Side-chain swaps in a minibinder against a Eubacteriales flavin reductase

The target is a flavin reductase from Eubacteriales, with the sequence: MERTATQCITYGLYMLSTVWEKKANGCIIDTCMQISHEPVQIAIAVSNQSYTCELLKKSGIFAVSILDETCTFETIKHFGYQSGRDVDKMKTLELPVNEQGIPYLGWQSVAMLGATVTEKISCGSHTLFIGTVIKSKILSEKAPLTYAEYQRRVKMYT

The starting design is a 70-residue minibinder: DEEFEEFARMFADYFGIPDEDELYLELRYLYEQYKKEGKDFRDYTKEDFRKLAEKYFPELNGRMALYLRR

All structures and effects described here come from computation, and none was measured in an experiment.

The first design, D21P+Y24L, is predicted to leave the stability of the complex about unchanged. Both swaps lie in the binder's second helix. Proline gives up the salt bridge from D21 to target K155, and leucine loses the packing of Y24 against target V154 and K155 and its backbone hydrogen bond to Q151. New contacts elsewhere, including binder L25 against target F73, may offset these losses. The starting design is retained.

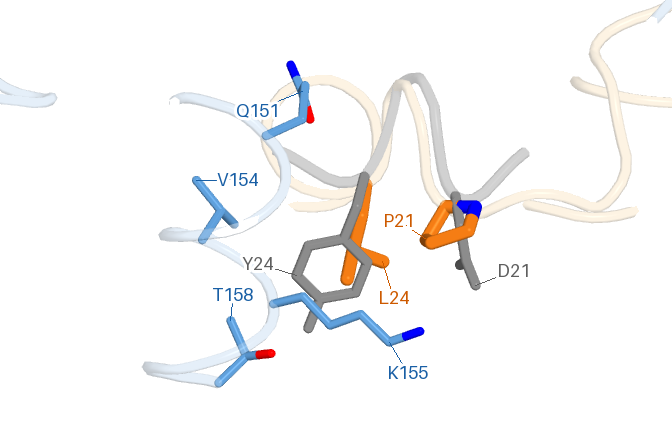
D21P and Y24L beside target Q151, V154, K155 and T158, with old side chains in gray, new ones in orange and target residues in blue. Here and below, any dashes link polar atoms that lie close in one sampled model; the text follows the consensus of the predictions, so the two can differ.

With L25M+L60K, the binder is predicted to bind far more weakly, and it can no longer be placed reliably on the target. Binder L25 had rested against target Y150, Q151 and V154, and L60, in the loop before the fourth helix, against target I28, G80 and Y81. A charged lysine plausibly suits that largely nonpolar patch poorly, although the longer methionine may also contribute.

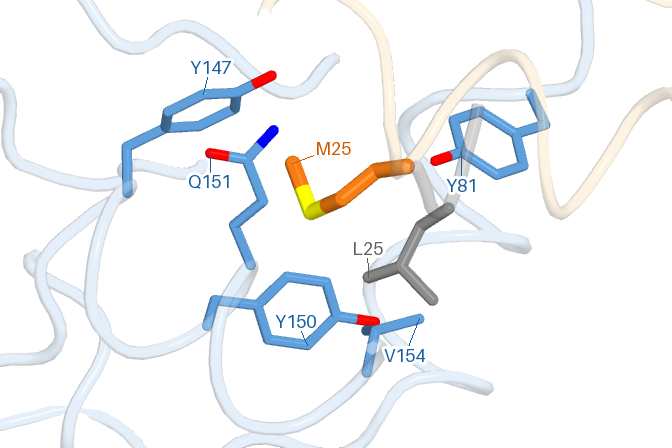
L25M with target Y81, Y147, Y150, Q151 and V154.

N61T+R70F has no appreciable predicted effect on binding and is set aside. In the binder's loop, T61 keeps the backbone hydrogen bonding to target I28 and the packing on S47, and adds contact with C27, so one small polar residue appears able to replace another. At the binder's C-terminus, R70 only grazed target T4, and phenylalanine finds no lasting partner.

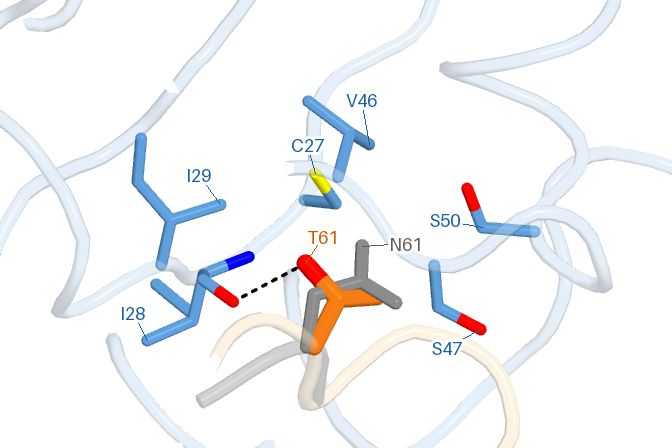
N61T with target C27, I28, I29, V46, S47 and S50.

Predicted stability also stays about level with E54D+R70T, which is not kept. Position 54, in the binder's third helix, only brushes target Q49 with either acid, and T70 makes no consistent contact. Neither position had much to lose.

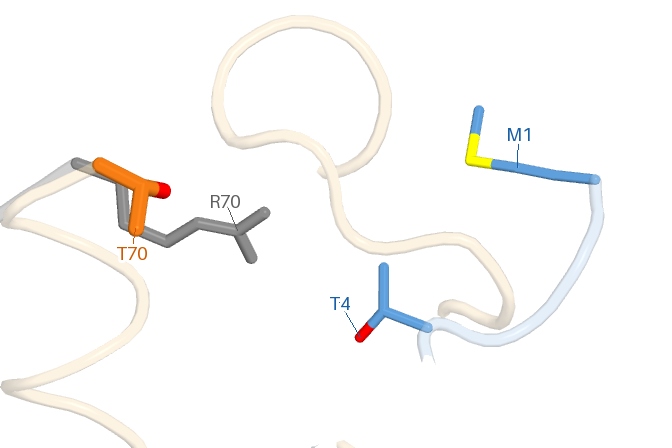
R70T near target M1 and T4.

P18R+L60M is predicted to stabilize the complex and becomes the best design so far. Binder M60 preserves the leucine's contacts with target I28, G80 and Y81 and also reaches I76, suggesting that a longer, flexible nonpolar chain fills this patch more fully. In a binder loop, R18 trades the proline's packing on target E2 and Q7 for a backbone hydrogen bond to Q7, while staying against R3. Either swap could account for the gain.

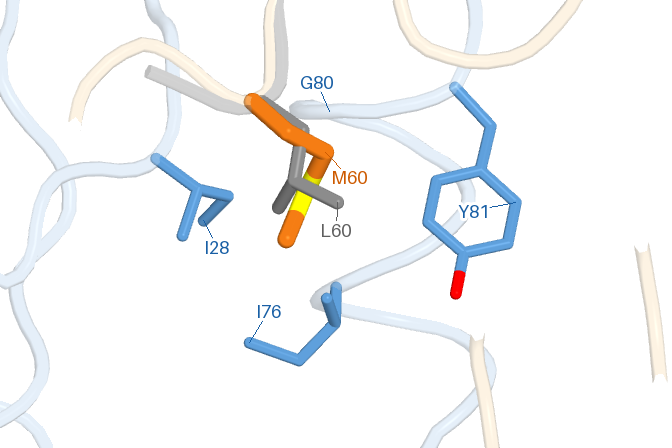
L60M with target I28, I76, G80 and Y81.

A large predicted destabilization follows from E59D+N61Y, which leaves no dependable binding geometry. Binder E59 had hydrogen-bonded to target N25 and T52 and to the backbone of Y51 and T52, while N61 lay against target C27, V46 and S47 and hydrogen-bonded to S50. Aspartate may be too short to reach the glutamate's partners, and tyrosine may be too bulky for the asparagine's place.

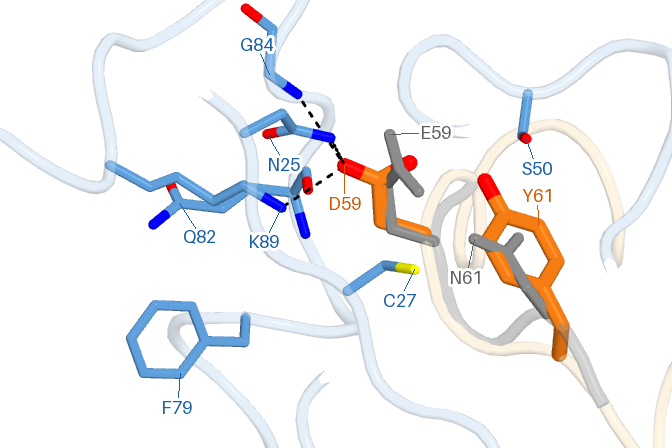
E59D and N61Y with target N25, C27, S50, F79, Q82, G84 and K89.

The design carrying E22A+R63Q is predicted to bind more tightly, and both swaps are carried forward. In the binder's fourth helix, R63 had touched target Y11 and Y147 and hydrogen-bonded to the backbone of Q7. Glutamine keeps the Y11 contact and the backbone bond to target D30, and now also packs and hydrogen-bonds against D30 with its side chain. This compact polar fit may explain the gain, though trimming the marginally engaged E22 in the second helix could also help.

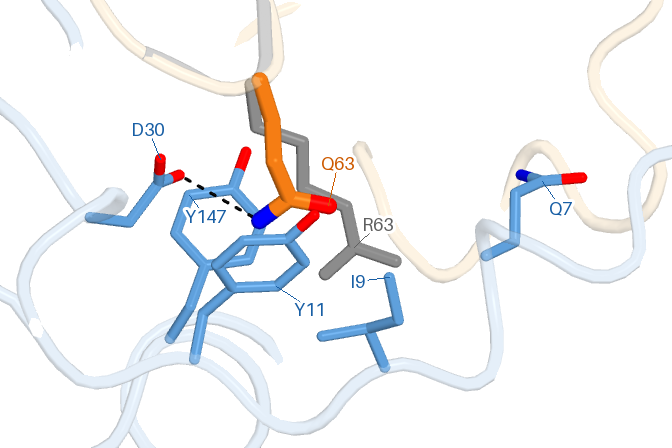
R63Q with target Q7, I9, Y11, D30 and Y147.

D21E+E59R is predicted to destabilize the complex severely, and no trustworthy arrangement of the chains emerges. Glutamate at binder position 21 retains the charge that paired with target K155. The likelier cause is arginine at 59, which puts a larger, positive group where a carboxylate accepted hydrogen bonds from the target, close to target K89.

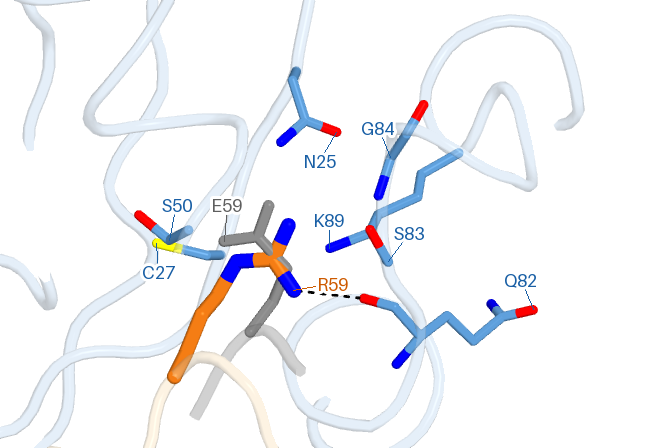
E59R with target N25, C27, S50, Q82, S83, G84 and K89.

For E26D+E59K, predicted binding is far weaker, with the binder's position left uncertain. Shortening E26 in the binder's second helix may break its hydrogen bonds to target Y147 and Q151. Lysine at 59, meanwhile, cannot accept hydrogen bonds as glutamate does. The shared result of aspartate, arginine and lysine suggests that this site needs both the length and the charge of glutamate, though each came with another swap.

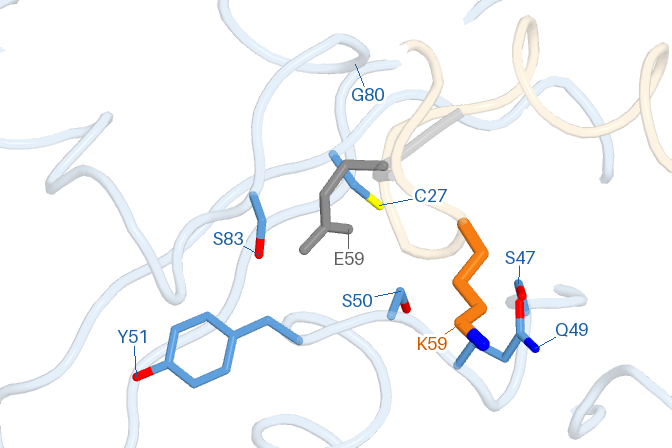
E59K laid onto the earlier design's pose, with target C27, S47, Q49, S50, Y51, G80 and S83.

L25A+Y56E is predicted to stabilize the complex greatly, making it the best design so far. Despite its size, binder A25 still packs against target Y150 and V154, keeps the backbone hydrogen bond to Q151, and now meets F73. Backbone hydrogen bonds appear from binder G16 to target Q7 and from binder A22 to target Y147, although binder L23 and E26 lose contacts with Y147. The smaller side chain may let the second helix settle closer, which would also fit the poor result with methionine. Position 56, in the third helix, only skims target Y81 before and after, but a contribution from it cannot be excluded.

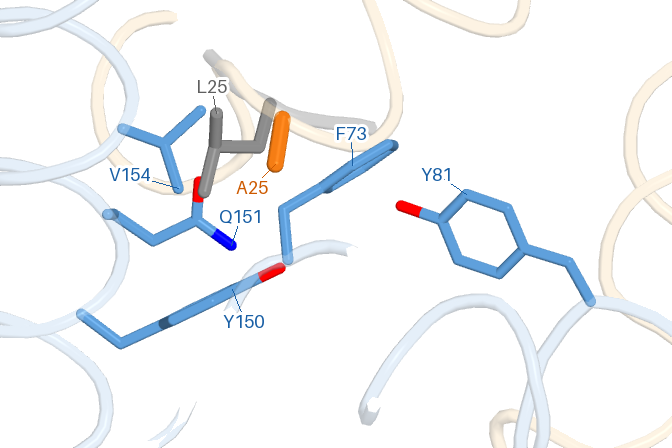
L25A with target F73, Y81, Y150, Q151 and V154.

With E54N+M60K, the binder is predicted to bind more weakly. Lysine at 60 keeps the backbone pairing with target G80 and the packing on I28 and Y81, but loses I76, and binder Q63 loses its side-chain contacts with target D30. Since binder E54 hardly met the target, the probable cause is a charged group at a site suited to nonpolar chains.

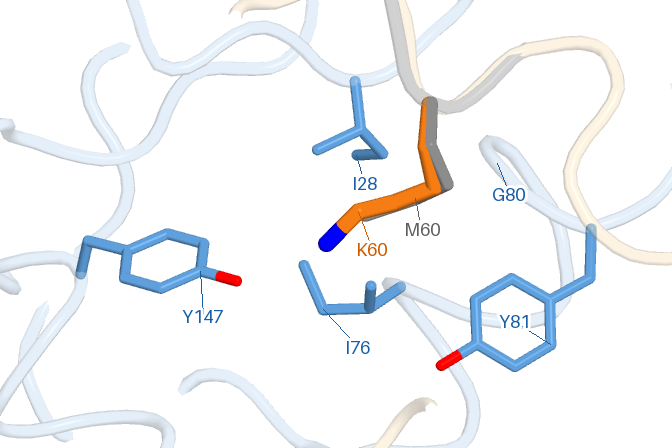
M60K with target I28, I76, G80, Y81 and Y147.

Y29R+R70L is predicted to weaken binding sharply, and the binder has no reliable placement. Y29, in the binder's second helix, had packed against target K77 and Y81, and arginine removes that ring while bringing a positive charge toward a lysine. Binder R70 had hydrogen-bonded to the backbone of target R3, but earlier designs tolerated its replacement, so suspicion falls mainly on Y29R.

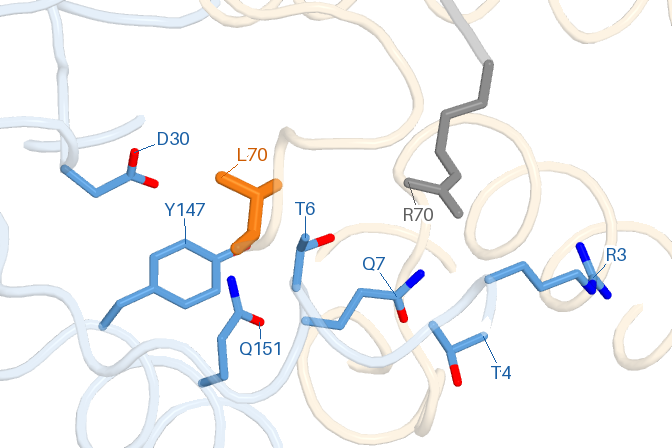
R70L laid onto the earlier design's pose, with target R3, T4, T6, Q7, D30, Y147 and Q151.

The complex is predicted to be much less stable with L23E+Y24R. Binder E23 gains a hydrogen bond to target Y147, but R24 keeps only the backbone bond to Q151, losing the tyrosine's packing on target V154 and K155 and its hydrogen bond to T158. Binder E26 also parts from target Y81. Leucine at 24 was tolerated in the first design, so lost packing alone is an incomplete explanation. A positive charge beside target K155, or the new acid at 23, may add to the cost.

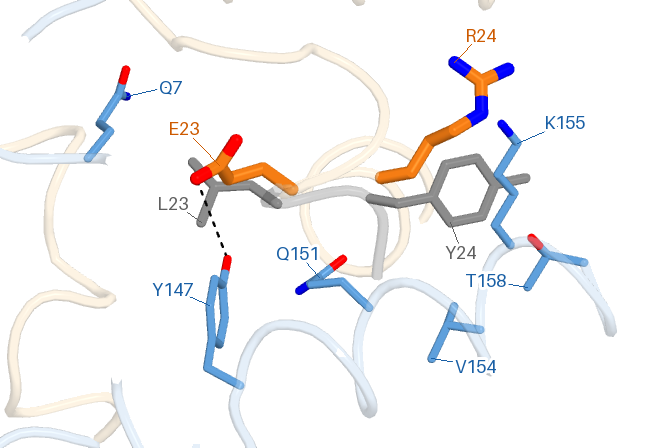
L23E and Y24R with target Q7, Y147, Q151, V154, K155 and T158.

E26N+F57L makes little difference to predicted binding and is not adopted. Binder N26 gives up the glutamate's hydrogen bonds to target Y81 and Q151, which therefore seem dispensable. In the binder's loop, L57 packs on target Y81 as phenylalanine did, and binder Y29 gains contact with target F73.

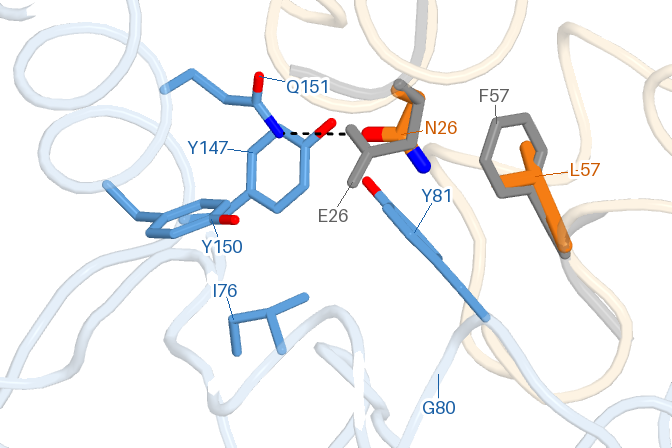
E26N and F57L with target I76, G80, Y81, Y147, Y150 and Q151.

N61G+Q63R is predicted to destabilize the complex. Glycine at binder position 61 retains the backbone hydrogen bonds to target I28, S47 and H126, but loses the packing on C27, V46 and S47 and the bond to S50. It may also loosen the loop. The restored R63 forms a salt bridge with target D30 and touches Y147, yet the pair still fares worse, consistent with the earlier gain when glutamine was introduced.

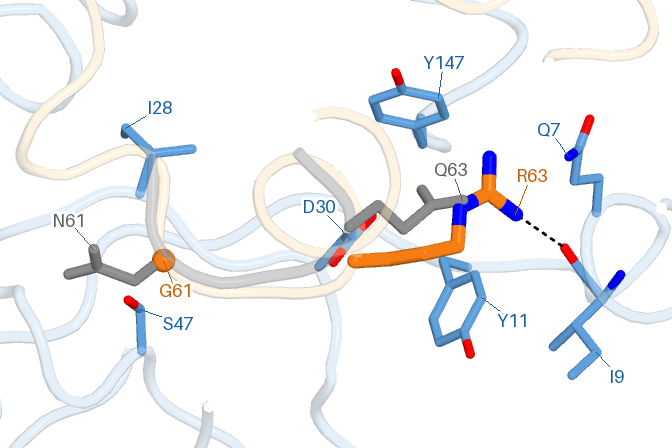
N61G and Q63R with target Q7, I9, Y11, I28, D30, S47 and Y147.

Predicted stability is essentially unaltered by E56D+L66Q, and the swaps are not kept. Either acid at binder position 56 stays at the edge of target Y81, and Q66 in the fourth helix rests against target H126 as leucine did. Contacts are both gained and lost elsewhere, with no evident net effect.

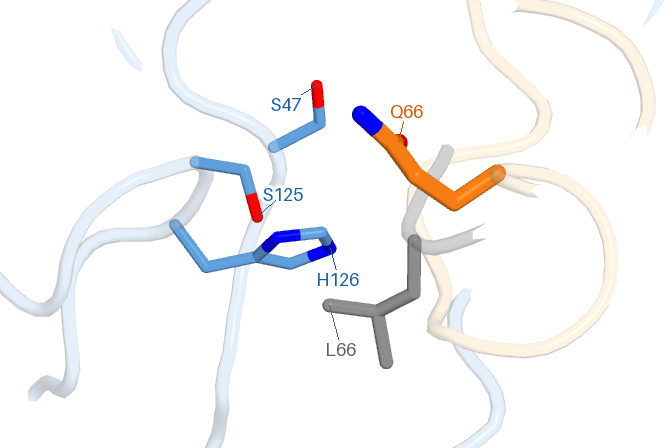
L66Q with target S47, S125 and H126.

The design with M60K+A65E is predicted to bind far more weakly and yields no credible docked arrangement. Lysine again replaces the nonpolar residue that lay against target I28, I76, G80 and Y81. The loss exceeds that with E54N+M60K, so glutamate may add a penalty in the binder's fourth helix, where the small A65 sat just within reach of target S47 and H126.

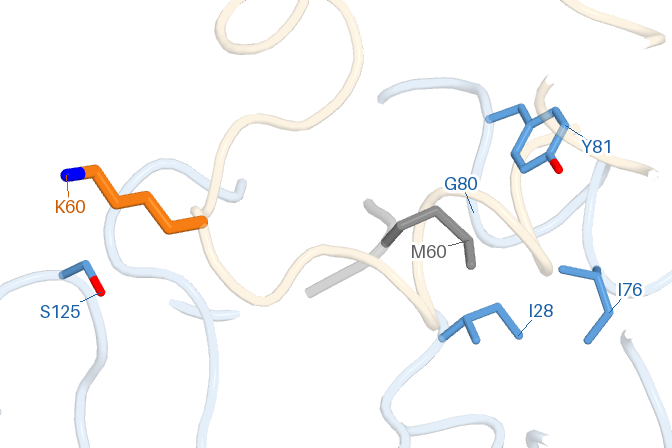
M60K laid onto the earlier design's pose, with target I28, I76, G80, Y81 and S125.

The best design overall combines P18R+L60M, E22A+R63Q and L25A+Y56E. It is predicted to bind far more tightly than the starting design, with a confidently modelled interface.

Its sequence is: DEEFEEFARMFADYFGIRDEDALYAELRYLYEQYKKEGKDFRDYTKEDFRKLAEKEFPEMNGQMALYLRR

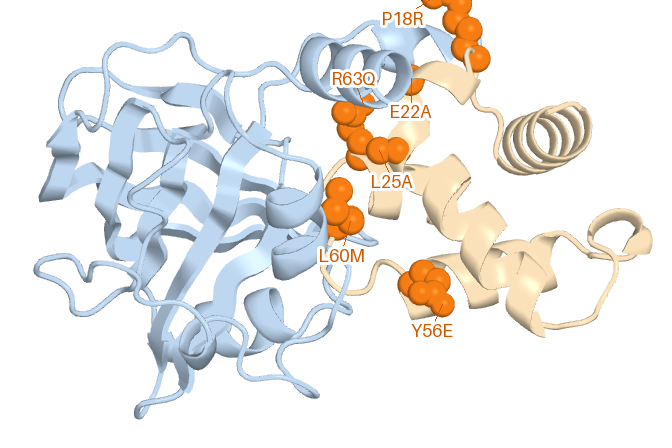
The final complex, with the target in pale blue, the binder in pale orange and side chains that differ from the start as orange spheres.

Because the swaps came in pairs, the preferences of single positions remain inferences. The predictions favor an interface built on the binder's loop at positions 59 to 61, whose backbone pairs with target I28, S47 and G80. They favor glutamate at 59 for hydrogen bonds to target N25, Y51 and T52, a nonpolar chain such as methionine at 60 against target I28, I76 and Y81, and a small polar residue, asparagine or threonine, at 61. Just beyond the loop, glutamine at 63 appears to suit target Y11 and D30.

Along the binder's second helix, the predictions favor alanine at 25 against target F73, Y150 and V154, tyrosine at 29 against target K77 and Y81, and tyrosine at 24 beside target V154 and K155, although leucine there was tolerated. Binder positions 54, 57, 66 and 70 appear more permissive. They argue against shortening the acid at 59, placing a positive charge at 24, 29, 59 or 60, using methionine at 25 or tyrosine or glycine at 61, and possibly adding glutamate at 65.